A binder for this site on a Telluribacter response regulator had to cover a chemically mixed surface. One target helix presented leucine and valine side chains between hydroxyl groups and lysines, while neighbouring loops added an aspartate, serines, a proline and another lysine. The problem was to bury the nonpolar groups without leaving the polar ones deprived of partners.

The target sequence, possibly one domain of the protein, was: MINQILYVDDDSTAQSLFNLVNKKAAFAKEVLFATSGQQVLDFYEQLLLKLPAISPLYPELLFIDLVMPIMDGWELLDTWVSKYLPAFPATQVIIISSSINPADRAKVAHYPCVLDFISKPATVPLLNEIRLKVQKS

The starting design, a 76-residue minibinder, was: SRRAEAVLRRLFRKFRRAVAAGGGDDPAYASRLFRAELQTFIDLFEADPTNTEAEKRRFYAIVREFKADLREFEAQ

A model of the two together, with the target as the first chain:
């Protein structure tokens, strides 16, 4: 069972559905939710401020919704990779999207930290597949 | 359970708002996404053996209404 994940999505209904699916799959012990890219960046900044004195526990998976207002998922990912990934290298990214645009799927190849690209909605089978990938990596 | 029903009701309201807005740029895709989300709720509900008969009646009443509205939207 994964210890902690962070899921960012501006759609509270999508978050609530994910929470129910996570509990049914017994996927993660703790799911933290953010409603904006800025909240994710603020979360990681607070963790960064604890270093080097404290080595905090941090999310094993970061689920990013691509379509969000103000800061979309790609903008978030670019900033997070630049500022926070070097300090928190065990975090792996899952892109979760309502989009079926092939360009988005192809773009994932540019990001080694992205473990998977999945379509909404998250389902019990999809989370089980991700758990296997996490165990192999 | 009451939490799953509450989330399903929020999903249904989200759908009705999307219909009122004309379904966005790709209405057929939007409809497929809502159907997939609804099916995920059905699967979660049906896998829970603790649901009471009253909970089942309320849940499936919502599902029936949602499916009817989806069919009407898709026929446009």
């Amino acid at each position: 069972m994964i210890n902690q994940i962070l899921y960012v999505d501006d759609d509270s209904t999508a978050q609530s559905l994910f929470n129910l699916v996570n509990k049914k799959a017994a996927f993660a012990k703790e799911v933290l939710f953010a409603t904006s890219g800025q909240q994710v960046l603020d979360f990681y900044e607070q963790l960064l401020l604890k270093l080097p004195a404290i080595s905090p526990l941090y999310p094993e998976l970061l689920f990013i919704d691509l379509v969000m207002p103000i800061m979309d998922g790609w903008e978030l990912l670019d900033t997070w990779v630049s500022k926070y990934l070097p300090a928190f290298p065990a975090t792996q990214v899952i892109i979760i999207s309502s989009s079926i645009n092939p360009a988005d799927r192809a773009k994932v190849a540019h990001y080694p930290c992205v473990l998977d690209f999945i379509s909404k909605p998250a389902t019990v089978p999809l989370l089980n597949e991700i758990r296997l990938k996490v165990q192999k990596s | 359970s009451r939490r799953a029903e509450a989330v399903l009701r929020r999903l249904f309201r989200k759908f009705r708002r999307a219909v009122a807005a004309g379904g966005g740029d790709d209405p057929a895709y939007a409809s497929r996404l809502f159907r997939a989300e609804l099916q995920t709720f059905i699967d979660l509900f049906e896998a829970d053996p603790t649901n009471t008969e009253a909970e089942k009646r309320r849940f499936y009443a919502i599902v029936r209404e949602f499916k009817a509205d989806l069919r009407e939207f898709e026929a446009q």

All structures and binding effects described here were computed, and none was measured in a laboratory. Each candidate was made from the best design so far, the incumbent, and compared with it.

With Leu44Thr/Ala47Tyr, the binder was predicted to bind far less tightly. In its second helix, Leu44 had rested against target Leu20, Val21 and Lys24, and the Ala47 backbone had hydrogen-bonded to Lys24. The candidate could not be placed reliably. Lost nonpolar coverage or added tyrosine bulk could each have been responsible.

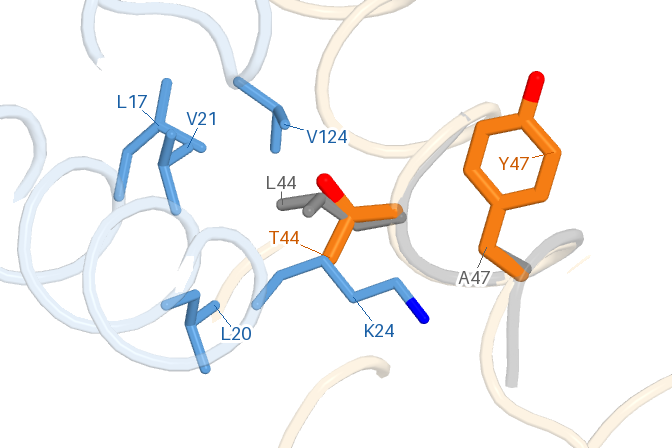
Leu44Thr/Ala47Tyr overlaid on the incumbent's pose near target Leu20, Val21 and Lys24, with old side chains gray, new ones orange and target residues blue. These views use one predicted model apiece and draw its polar contacts as dashes; a bond that most other predictions lack is treated as absent in the text.

Against the incumbent, Leu33Met was predicted to give a much poorer binder. Leu33, in the second helix, had lain against target Lys120, and no dependable arrangement emerged with methionine. Since both side chains are nonpolar, shape or flexibility probably mattered here.

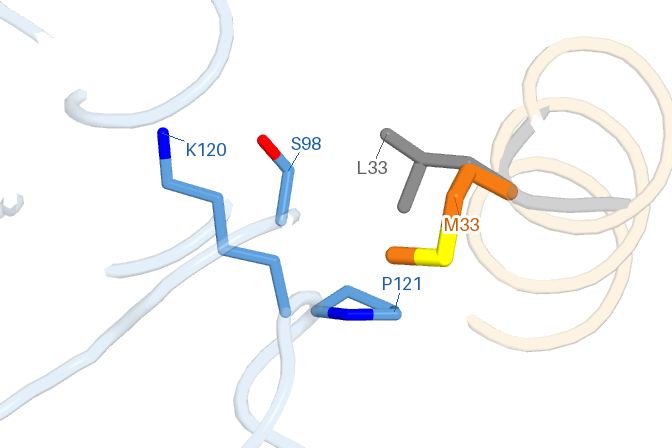
Leu33Met overlaid on the incumbent's pose beside target Ser98, Lys120 and Pro121.

The Tyr29Gln candidate bound more weakly than the incumbent in the prediction. Tyr29, also in the second helix, had hydrogen-bonded to the backbone of target Ser98 and touched Ser98 and Ile100. Removing the ring may have reduced coverage of this loop, although glutamine's placement was uncertain.

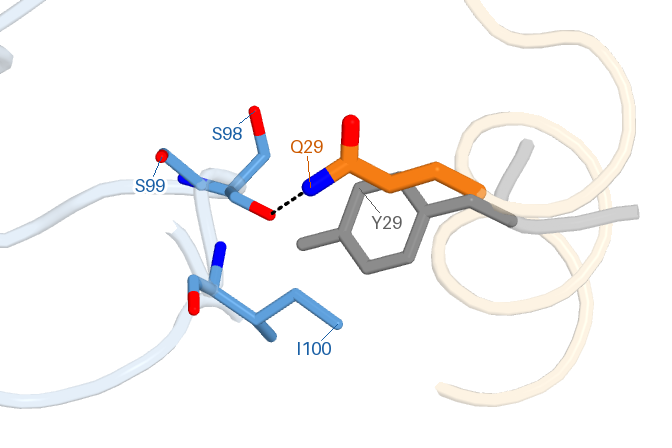
Tyr29Gln beside target Ser98, Ser99 and Ile100.

When Val7Asn/Arg32Phe was applied, binding was expected to weaken sharply. Val7, in the first helix, had sat against target Ser16 and Leu20, whereas Arg32, in the second, had no consistent partner. No trustworthy complex resulted. A polar amide beside Leu20 was a plausible cause, but the mutations were not tested separately.

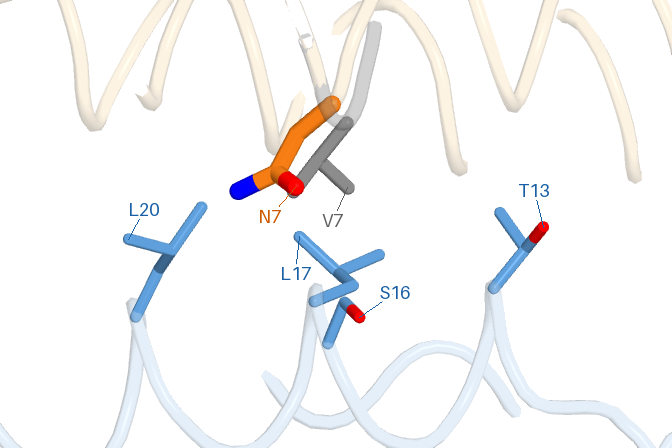
Val7Asn superimposed on the incumbent's pose near target Ser16, Leu17 and Leu20.

In this model, Arg10Tyr left the binder far worse at binding the target. Arg10, in the first helix, had hydrogen-bonded to target Ser16. The new contacts could not be established, but a rigid ring may have fitted this polar patch less readily than a flexible chain.

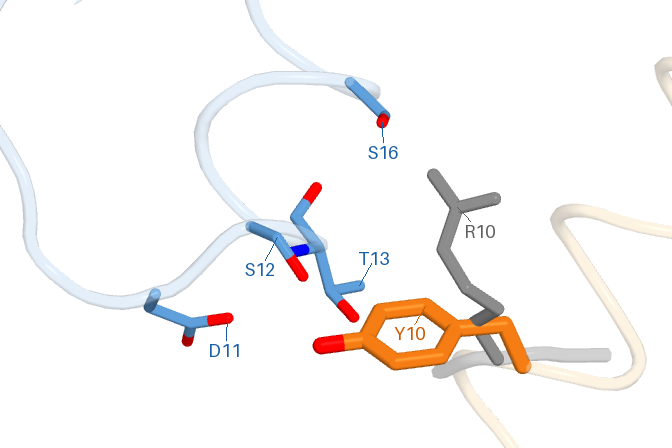
Arg10Tyr overlaid on the incumbent's pose near target Ser12, Thr13 and Ser16.

The predicted effect of Val7Glu was much weaker binding. Valine's fit against target Ser16 and Leu20 gave way to an ill-defined complex. Burying a carboxylate beside leucine is costly, and both this result and the earlier asparagine candidate were consistent with a need for a nonpolar residue.

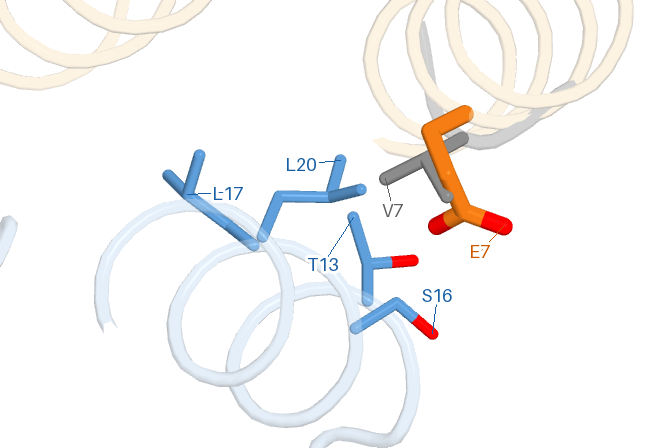
Val7Glu superimposed on the incumbent's pose beside target Ser16, Leu17 and Leu20.

With Arg3Tyr/Leu11Lys, the modelled binder held the target far less tightly. In the first helix, Arg3 had touched target Leu20 near the like charge of Lys23, and Leu11 had covered target Thr13. Any relief of repulsion may have been outweighed by placing a charge at position 11, but the unsettled geometry and paired mutations left the cause open.

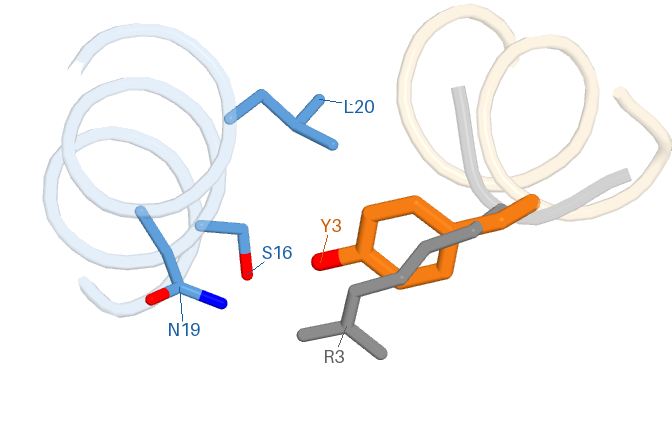
Arg3Tyr overlaid on the incumbent's pose near target Ser16, Asn19 and Leu20.

Against the incumbent, Arg10Gln/Tyr29Gln was predicted to give a far better binder. Gln10 exchanged arginine's bond to target Ser16 for hydrogen bonds to Ser12 and Thr13, and lay against Thr13. Gln29 touched target Ser99 in place of Ser98 and Ile100, while binder Lys14 lost its packing against target Asp11.

Because Tyr29Gln alone had been unfavourable, the comparison credited Arg10Gln, at least with Gln29 present. An amide can both donate and accept hydrogen bonds, which plausibly suited the clustered hydroxyls. Both mutations were carried forward.

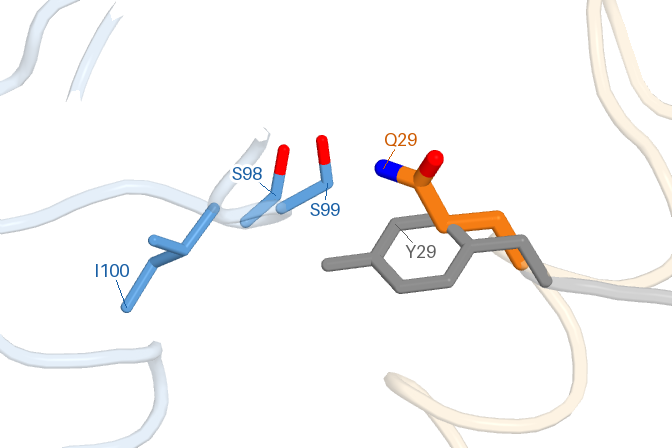
Tyr29Gln, from the paired mutations, with target Ser98, Ser99 and Ile100.

The Ala4Val candidate was computed to bind much more tightly than the incumbent. This first-helix position only grazed target Leu20, both before and after, so the contacts did not explain the size of the gain. Val4 was retained in the new incumbent.

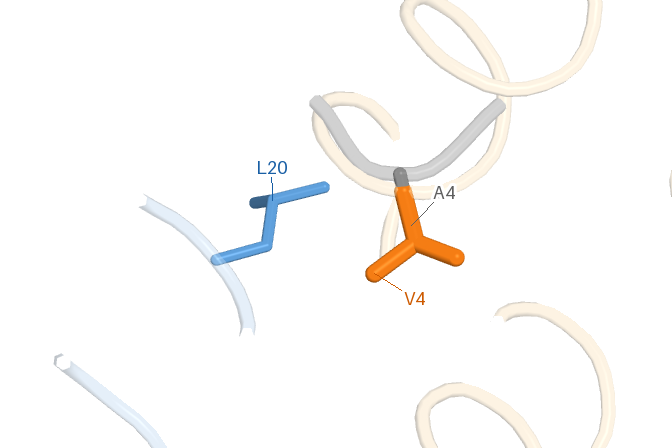
Ala4Val beside target Leu20.

When Lys14Leu/Ala47Ser was applied, binding was expected to weaken greatly. In the current incumbent, Lys14 of the first helix lay against target Asp11 again and formed a salt bridge with it, while the Ala47 backbone bonded to target Lys24. The candidate had no reliable placement. Leucine cannot form that bridge, a likely cost, though serine may also have contributed.

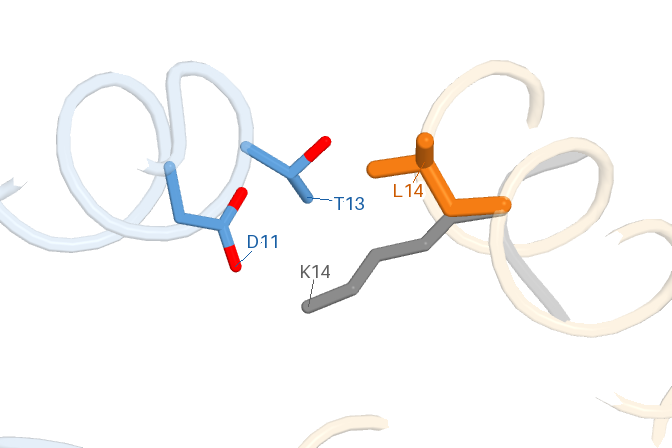
Lys14Leu superimposed on the incumbent's pose beside target Asp11 and Thr13.

In this model, Leu33Tyr made the binder much worse at engaging the target. Tyrosine kept leucine's contact with target Lys120 and reached Ser98, and binder Gln29 gained a hydrogen bond to the Ser98 backbone. These additions did not account for the decline, and showed that extra contacts need not improve a design.

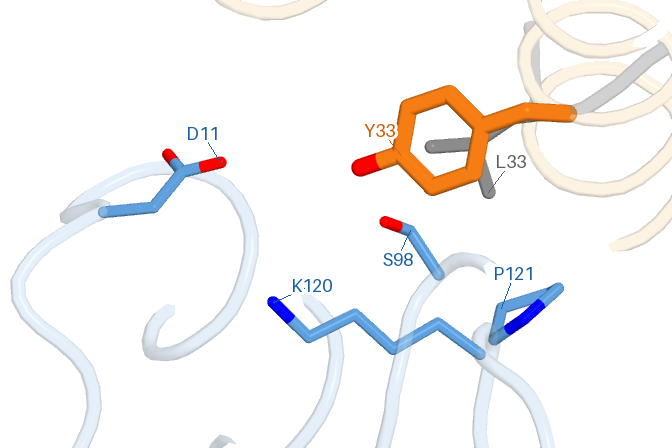
Leu33Tyr among target Asp11, Ser98, Lys120 and Pro121.

The predicted effect of Gln10Ser/Leu33Asn was weaker binding. Gln10 only brushed target Thr13 and Ser16 in this incumbent, whereas Ser10 hydrogen-bonded to Thr13. Asn33 left target Lys120 to lie against Ser98 and bond to its backbone. The new polar contacts may not have repaid the lost leucine packing, but neither mutation was isolated.

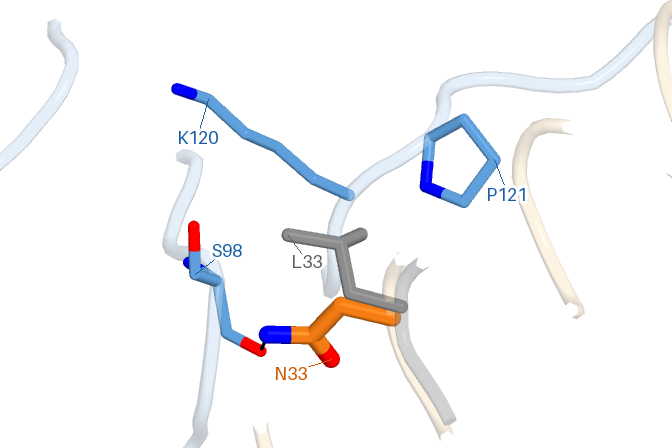
Leu33Asn near target Ser98, Lys120 and Pro121.

With Gln10Tyr/Leu44Phe, the binder was predicted to bind far less tightly. Gln10 had lightly touched target Thr13 and Ser16, and Leu44 had rested on target Val21 and Lys24. The resulting complex was too uncertain to interpret. Either ring may have fitted poorly, and tyrosine at position 10 had already been unfavourable alone.

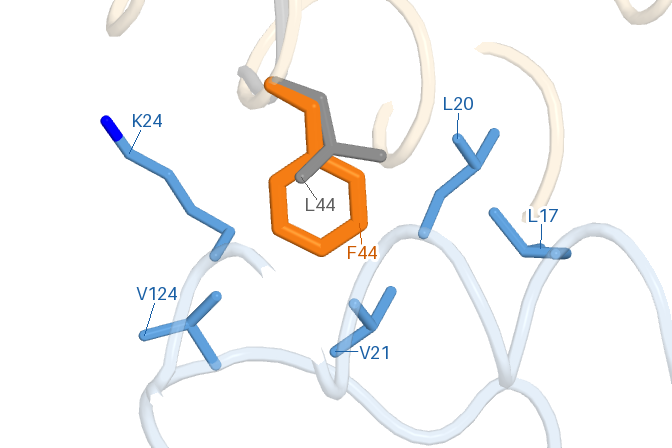
Leu44Phe overlaid on the incumbent's pose near target Leu20, Val21 and Lys24.

Against the incumbent, Phe12Leu was predicted to leave binding about unchanged. Neither side chain at this first-helix position made persistent contact with the target, which probably explained the tolerance. The incumbent kept Phe12.

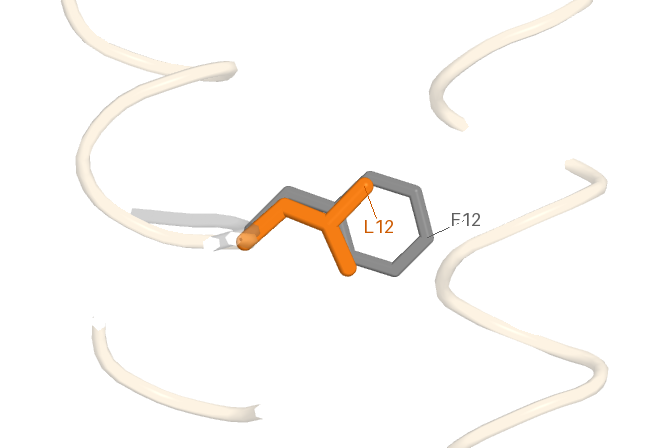
Phe12Leu, with no target residue close enough to be drawn.

The Leu44Met candidate bound far more weakly than the incumbent in the prediction. Leucine had contacted target Val21 and Lys24, whereas methionine yielded no convincing bound arrangement. As at binder position 33, a flexible, unbranched chain seemed a poor substitute for leucine's branched shape.

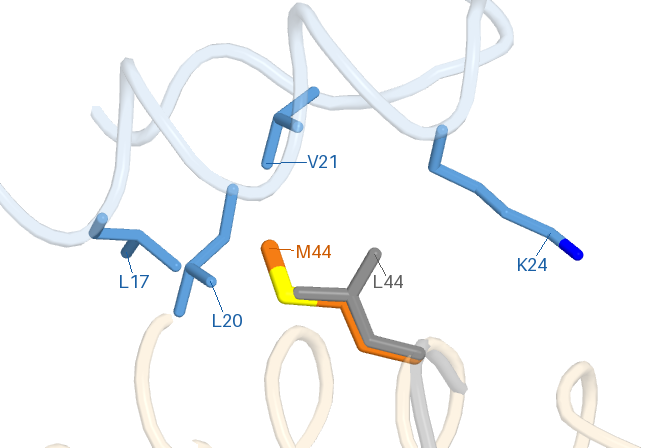
Leu44Met superimposed on the incumbent's pose beside target Leu17, Leu20, Val21 and Lys24.

When Glu37Asp was applied, binding was expected to weaken substantially. Glu37, in the second helix, had spanned target Leu17 and Pro121, but aspartate reached only Leu17. Binder Leu33 also shifted from target Lys120 to Ser98, and binder Arg3 lost contact with target Leu20. With the charge unchanged, glutamate's additional methylene group appeared to supply necessary reach.

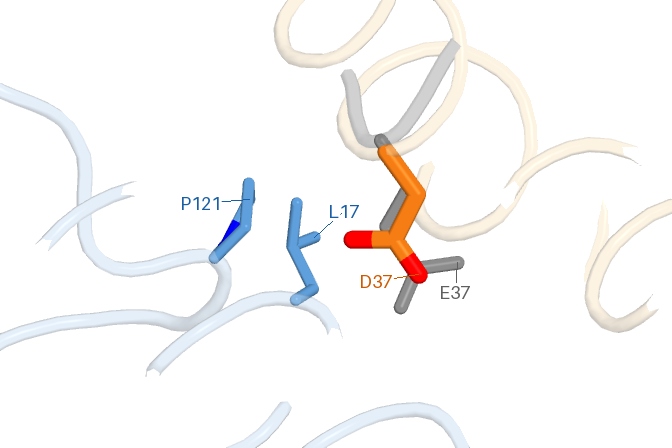
Glu37Asp with target Leu17 and Pro121.

In this model, Leu11Gln left the binder far worse at binding. Glutamine still lay against target Thr13, and binder Leu33 gained contact with target Ser98, so no lost contact explained the result. A nonpolar side chain may simply have been a better partner for threonine's methyl group.

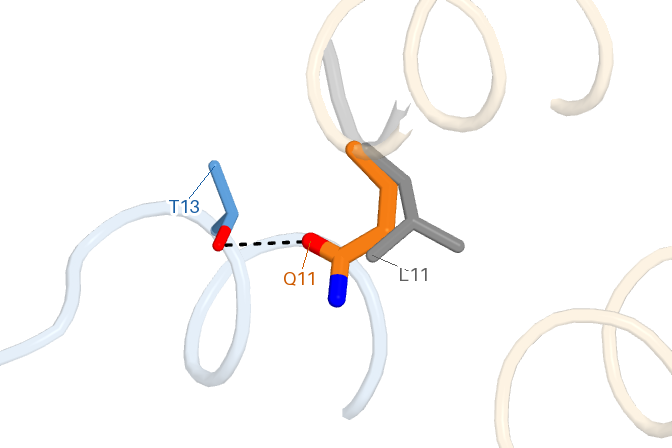
Leu11Gln beside target Thr13.

The predicted effect of Phe41Tyr was far weaker binding. Phe41, in the second helix, had pressed against target Leu17, and the tyrosine candidate could not be positioned with confidence. The added hydroxyl may have crowded the interface or been buried without a partner.

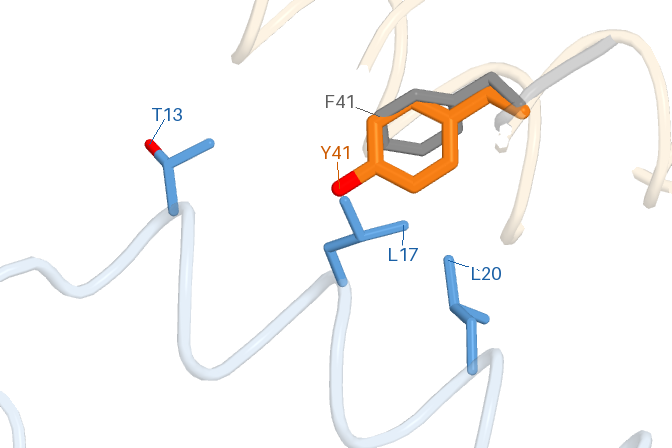
Phe41Tyr overlaid on the incumbent's pose near target Thr13, Leu17 and Leu20.

With Phe41Leu, the binder was predicted to bind more tightly. Leucine preserved the contact with target Leu17, which binder Val7 now also reached, and binder Gln10 gained a hydrogen bond to target Ser16. Binder Arg3 and Leu44 lost contact with target Leu20 and Val21, respectively. A smaller nonpolar residue may have let the first helix settle closer, consistent with the poor result for tyrosine. The mutation was retained.

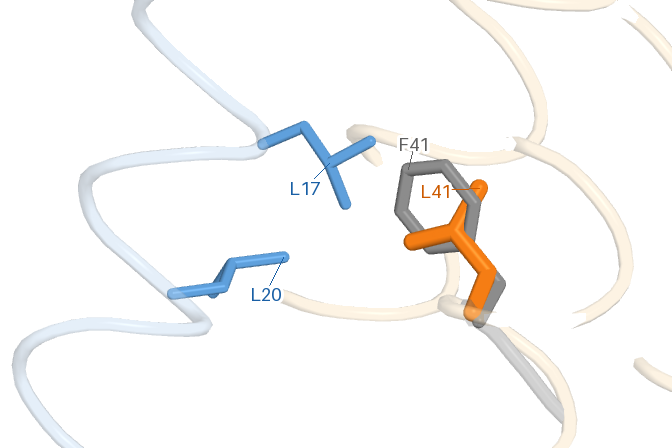
Phe41Leu beside target Leu17 and Leu20.

The best design overall carried Ala4Val/Arg10Gln/Tyr29Gln/Phe41Leu. It was predicted to bind far better than the starting design, and its interface was modelled with confidence.

Its sequence was: SRRVEAVLRQLFRKFRRAVAAGGGDDPAQASRLFRAELQTLIDLFEADPTNTEAEKRRFYAIVREFKADLREFEAQ

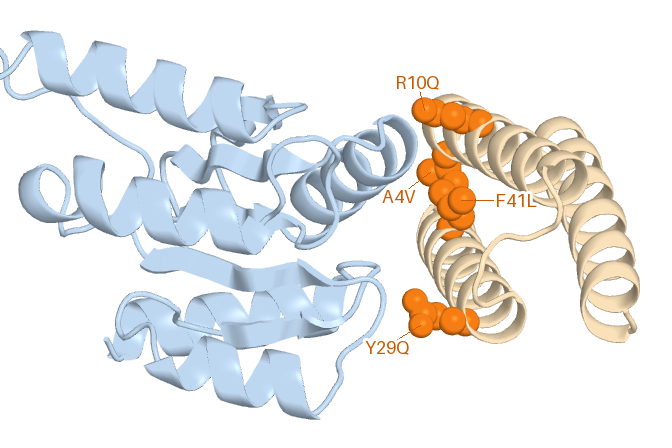
The whole final complex, with the target pale blue, the binder pale orange and side chains that differ from the start as orange spheres.

The predictions favoured branched, nonpolar side chains along the target helix: binder Val7 against Ser16, Leu17 and Leu20, Leu11 against Thr13, Leu41 against Leu17, and Leu44 against Leu20 and Lys24. Valine was also preferred to alanine at binder position 4, for reasons the contacts did not reveal. Facing the loops, the preferred binder residues were Leu33 on target Lys120 and Glu37, long enough to span target Leu17 and Pro121 despite the nearby like charge of Asp11.

Among polar contacts, the predictions favoured binder Gln10 bonding to target Ser12, Thr13 and Ser16, and probably a salt bridge from binder Lys14 to target Asp11. Binder Gln29 met target Ser98 and Ser99 but showed no benefit alone. The changes to avoid were polar residues at binder positions 7 and 11, tyrosine at 10, 33 or 41, methionine at 33 or 44, and a shorter acid at 37.